Side-chain substitutions in a minibinder against a Spo0A C-terminal domain protein

The target was a sporulation initiation factor Spo0A C-terminal domain-containing protein from Bacillota.

Target sequence: MNDIFRQIAKENGTTEKAVKEEMQFAIREAMKSAEPEAMAFWNAVAPDGKEPPIEKVIAMIALNVNNRMYN

Starting minibinder sequence: SEEEEEEEEEEELAGASEETKKKVKKLVKALKNAFKGIFKQLEEAGILSERVKKLFKSLERFMRRHIVKRMASQ

All structures and binding outcomes described here were computed, and none was measured in an assay.

The first variant swapped binder Q to L at position 41, in the second helix, and R to Y at position 61, in the third. It was predicted to be about equivalent to the starting design. Neither could be placed reliably on the target, so contacts offered no explanation.

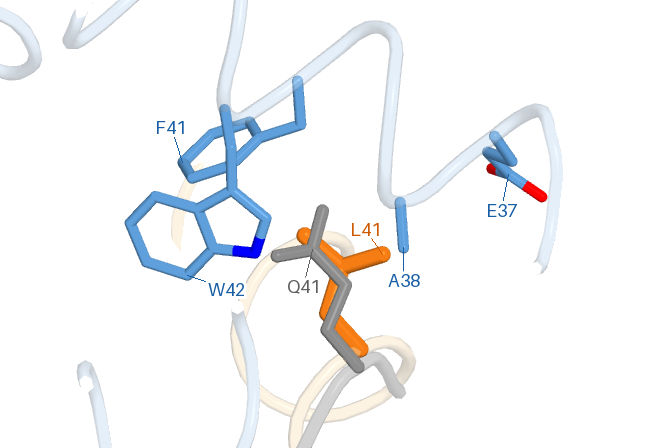
Q to L at position 41 near target E37, A38, F41 and W42, with the old side chain gray, the new one orange and target residues blue. The close-ups each come from a single predicted structure, whose polar contacts are dashed; a bond that most other predictions lack is treated as absent in the text.

The variant with F to I at position 56, in the third helix, was predicted to bind less tightly than the starting design. A branched aliphatic side chain replaced an aromatic ring, but the binding geometry remained uncertain.

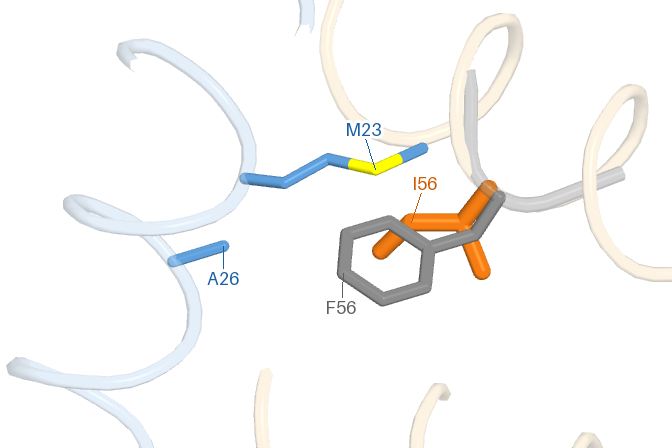
F to I at position 56, with target M23 and A26.

Swapping F to Y at position 35, E to A at position 44 and L to V at position 55 was predicted to weaken binding. Without a dependable model of the complex, the loss could not be traced to any one swap.

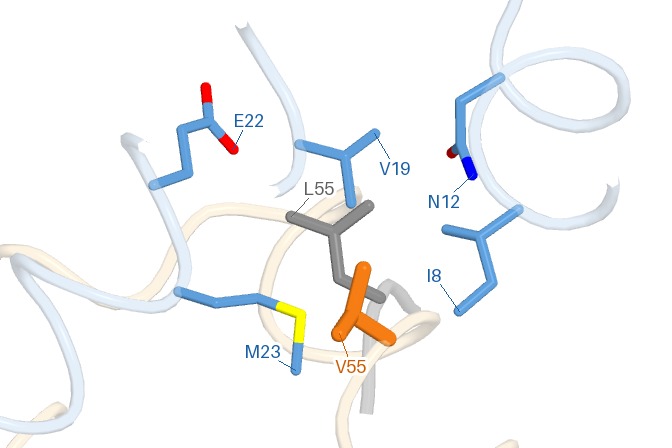
L to V at position 55, with target I8, N12, V19, E22 and M23.

The next variant combined Q to L at position 41, R to D at position 51 and F to L at position 56, and its predicted binding was worse. Its placement was again unresolved, and the starting sequence remained the best design so far.

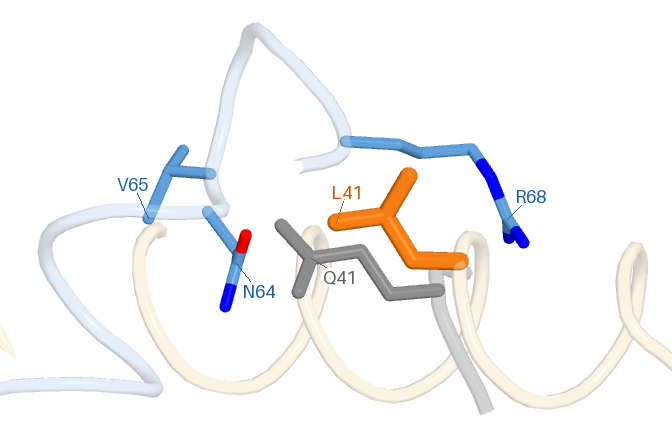
Q to L at position 41, with target N64, V65 and R68 and the old binder superimposed on the new pose.

With K to M at position 26, in the second helix, the binder was predicted to bind far more tightly. The complex now took on a well-defined arrangement, with M26 against target R68. Removing a positive charge beside that arginine may have relieved repulsion while preserving a long side chain for packing. The swap was kept.

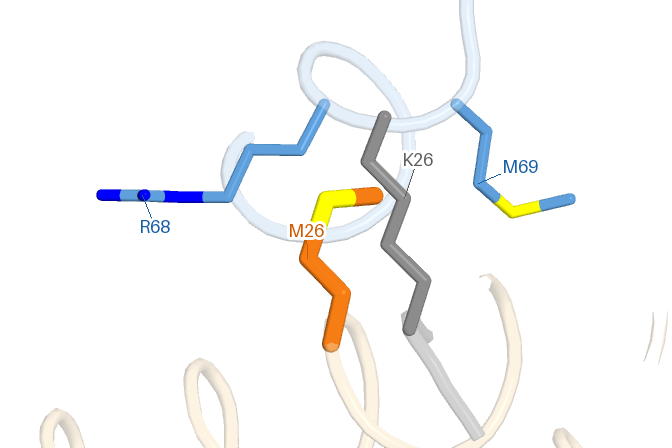
K to M at position 26, with target R68 and M69.

Swapping M to A at position 63, in the third helix, was predicted to weaken binding greatly. M63 had rested on target I58, I61 and A62, and the variant no longer docked convincingly. Alanine was probably too short to fill this hydrophobic patch.

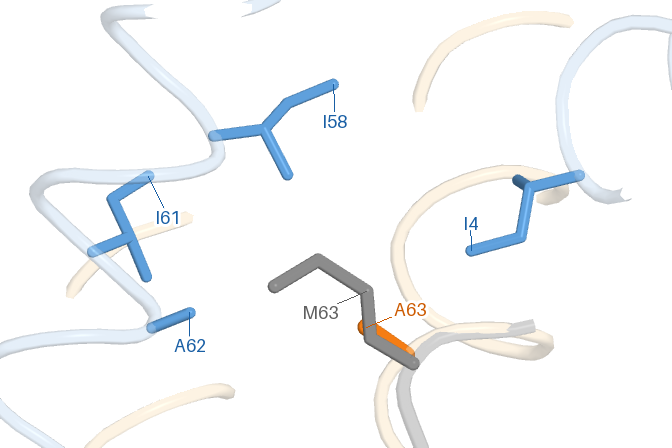
M to A at position 63, with target I4, I58, I61 and A62.

The swap of I to V at position 47, in the loop between the second and third helices, gave far better predicted binding and was carried forward. Both residues touched target A26 and E29. Elsewhere, binder L55 gained contact with target V19 and M23, while binder F56 lost contact with target A26. The smaller side chain may have let the third helix settle differently.

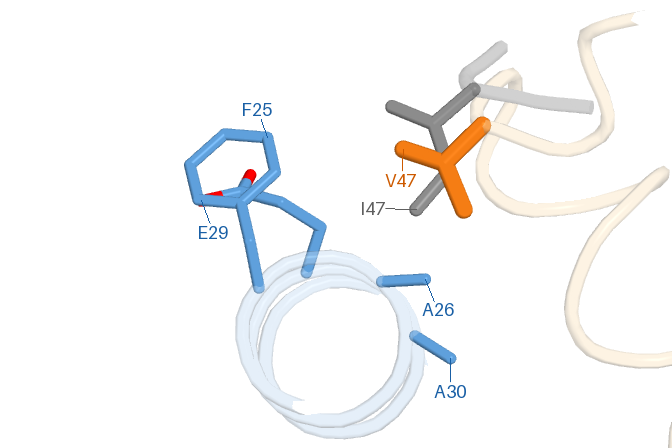
I to V at position 47, with target F25, A26, E29 and A30.

The variant with L to D at position 31 and V to W at position 52 was predicted to bind far less tightly than the best design so far. Binder L31 had lain against target V65, and V52 had only grazed target A26. The variant had no reliable placement. A charge on a nonpolar surface, a bulky ring in a small space, or both could have been responsible.

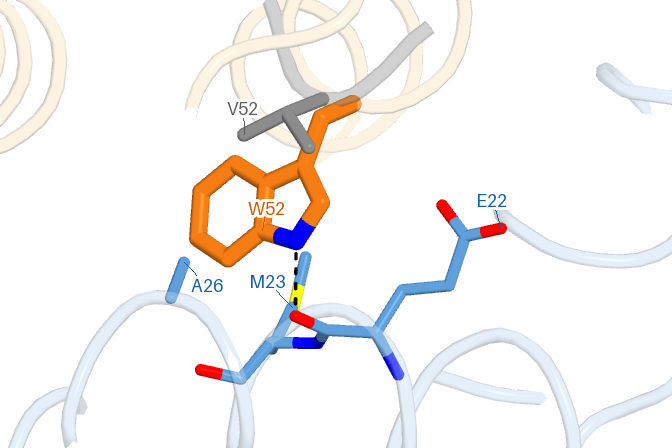
V to W at position 52, with target E22, M23 and A26.

Together, E to D at position 5, L to K at position 27 and F to Q at position 62 were predicted to improve binding, and all were retained. Position 5 had no lasting contact either way. K27 stayed on target V65, gave up target M69 and formed a hydrogen bond to target N66. Q62 kept the packing on target I4 and Q7 and added a hydrogen bond to target E11. These bonds plausibly outweighed the lost packing, which included binder L55 on target V19, although no swap was tested alone.

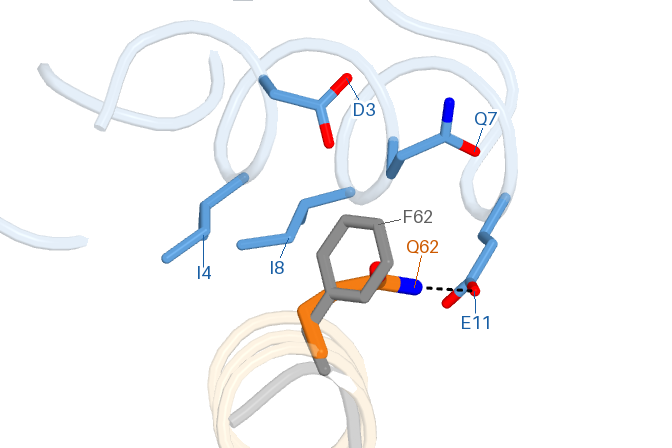
F to Q at position 62, with target D3, I4, Q7, I8 and E11.

Swapping I to M at position 38 and K to N at position 40 gave equivalent predicted binding and was not pursued. Methionine lay on target F41 as isoleucine had. N40 lost the salt bridge to target E37, but binder E44 also ceased to sit close to that like charge, so the two effects may have cancelled.

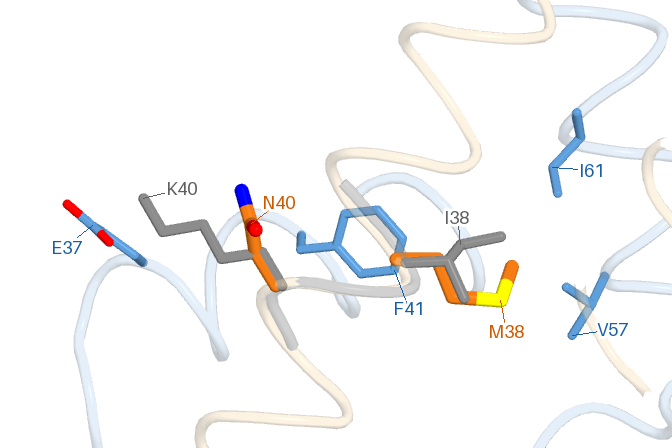
I to M at position 38 and K to N at position 40, with target E37, F41, V57 and I61.

The variant with M to K at position 63 was predicted to bind far less tightly. Lysine reached target I4 and I58 but left I61 and A62, and new packing by binder L55, F56 and L59 did not compensate. Taken with the alanine variant, this suggested that the site needed both length and nonpolar character.

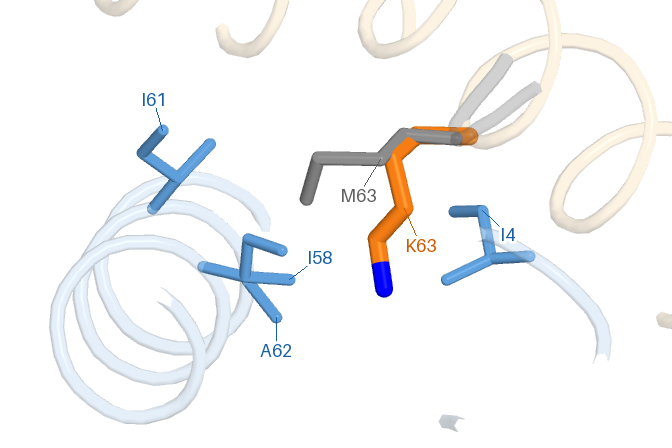
M to K at position 63, with target I4, I58, I61 and A62.

Swapping R to Y at position 70 had essentially no effect on predicted binding, and arginine was retained. It had only brushed target N66, and tyrosine found no steady partner, consistent with a position at the rim of the interface.

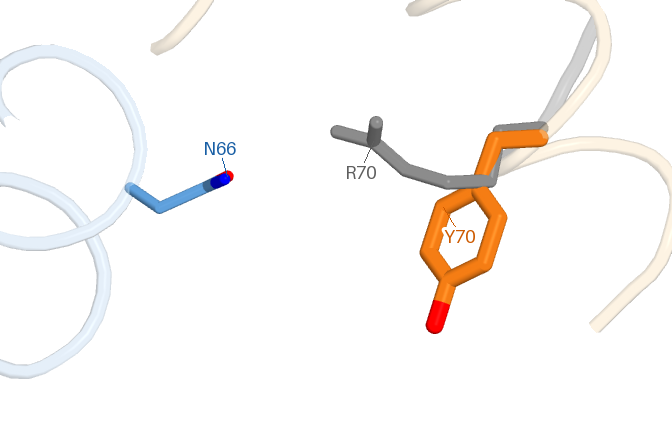
R to Y at position 70, with target N66.

With G to V at position 37 and S to Y at position 58, predicted binding was far worse. Valine made fuller contact with target F41. Tyrosine lay against target I8, E11 and N12, but lost the hydrogen bonds that serine had made to the latter two. Binder R51 also left target T14, and binder R61 lost its salt bridge to target E11. The large ring may have disrupted this polar network, although valine could have contributed.

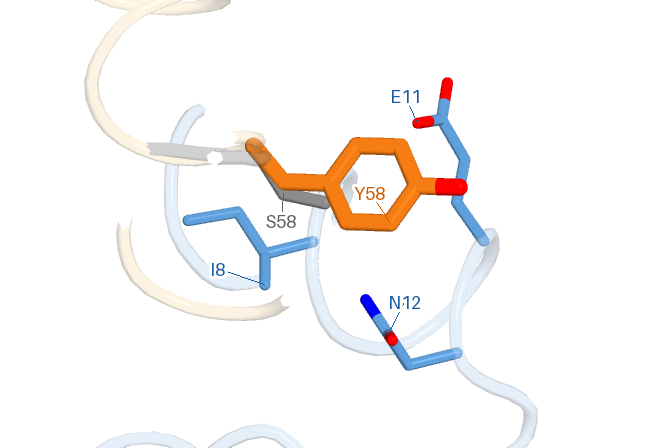
S to Y at position 58, with target I8, E11 and N12.

A variant carrying A to Y at position 30, V to E at position 47 and R to T at position 70 was predicted to bind about as tightly as the best design so far, and was set aside. Y30 extended the packing from target V65 to R68 and M69, and binder F56 gained target I27. E47 kept the contacts of valine but brought a negative charge beside target E29, perhaps offsetting those gains. T70 made no persistent contact.

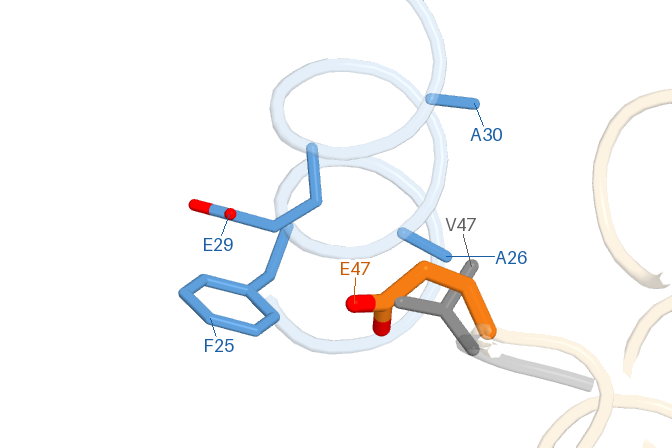
V to E at position 47, with target F25, A26, E29 and A30.

Swapping A to R at position 34 and G to A at position 37 left predicted binding about unchanged, and neither swap was kept. R34 touched target I61 as alanine had, without finding a polar partner. A37 gained packing on target F41, while binder Q41 lost it on target W42, possibly an even trade.

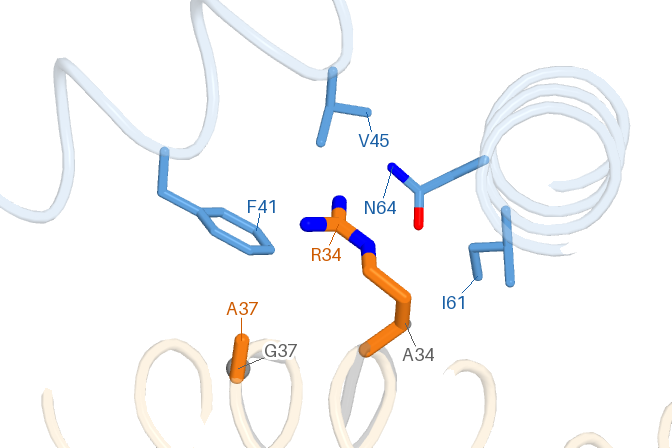
A to R at position 34 and G to A at position 37, with target F41, V45, I61 and N64.

The swap of F to H at position 56 gave far worse predicted binding. Phenylalanine had packed against target M23, and with histidine the complex became poorly defined. Since isoleucine had also fared worse here, the position seemed to favor a ring that was both large and nonpolar.

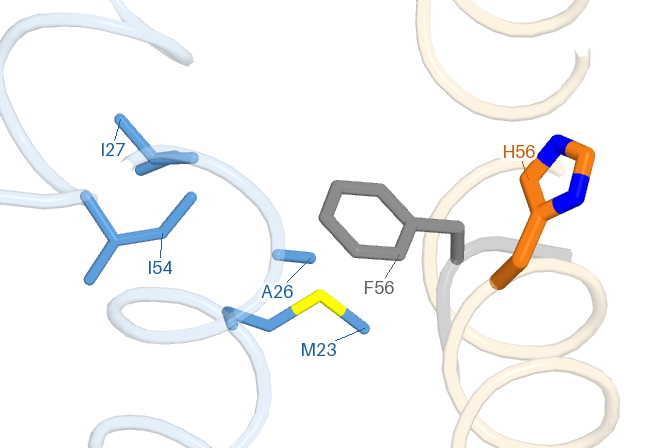
F to H at position 56, with target M23, A26, I27 and I54.

The variant with A to E at position 34 and Q to F at position 41 was predicted to bind more tightly, and both swaps were kept. E34 stayed on target I61 and added packing and a hydrogen bond with target N64. The new phenylalanine retained target A38 and F41 and exchanged W42 for E37. Binder E44 was no longer near the like charge of target E37, while binder L55 lost target M23. The hydrogen bond, aromatic packing and reduced repulsion could each have helped.

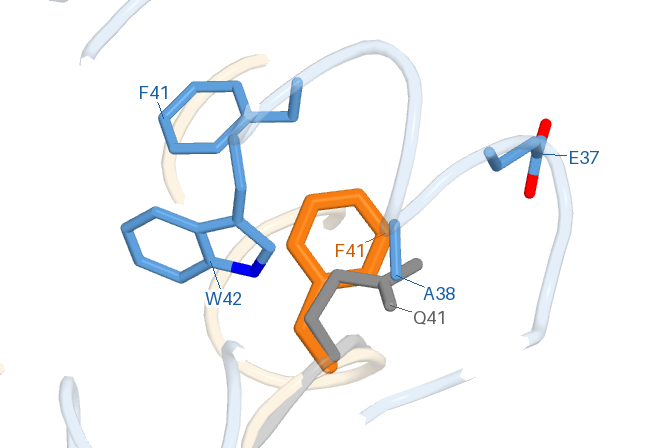
Q to F at position 41, with target E37, A38, F41 and W42.

This variant was the best design overall, with a confidently modelled interface and far better predicted binding than the start.

Final sequence: SEEEDEEEEEEELAGASEETKKKVKMKVKALKNEFKGIFKFLEEAGVLSERVKKLFKSLERQMRRHIVKRMASQ

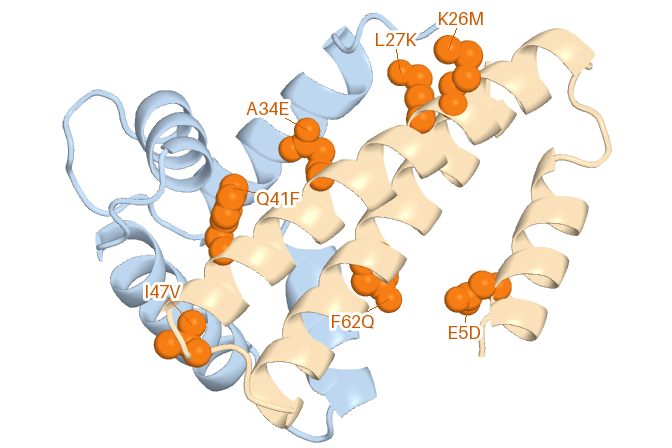
The final complex, with the target pale blue, the binder pale orange and side chains that differ from the start as orange spheres.

Overall, the predictions favored a nonpolar center with polar partners around it. The clearest preferences were for a long hydrophobic side chain at binder position 63, against target I58, I61 and A62, and for phenylalanine at position 56, against target M23. Methionine was preferred to lysine at position 26, where it finally rested on target Y70, and valine to isoleucine at position 47, beside target A26 and E29. Binder L31, F35, I38, F41 and L59 supplied further packing, although their individual contributions were not isolated.

Around this center, the favored design paired binder S58, R61 and Q62 with target E11, binder R51 with target T14 and E22, binder K27 and E34 with target N66 and N64 respectively, and binder K40 with target E37. Position 70 appeared tolerant. The predictions argued against shortening or charging position 63 and against replacing the phenylalanine at position 56. Less directly, because those swaps came in pairs, they also discouraged an acidic residue at position 31 and bulky side chains at positions 37, 52 and 58.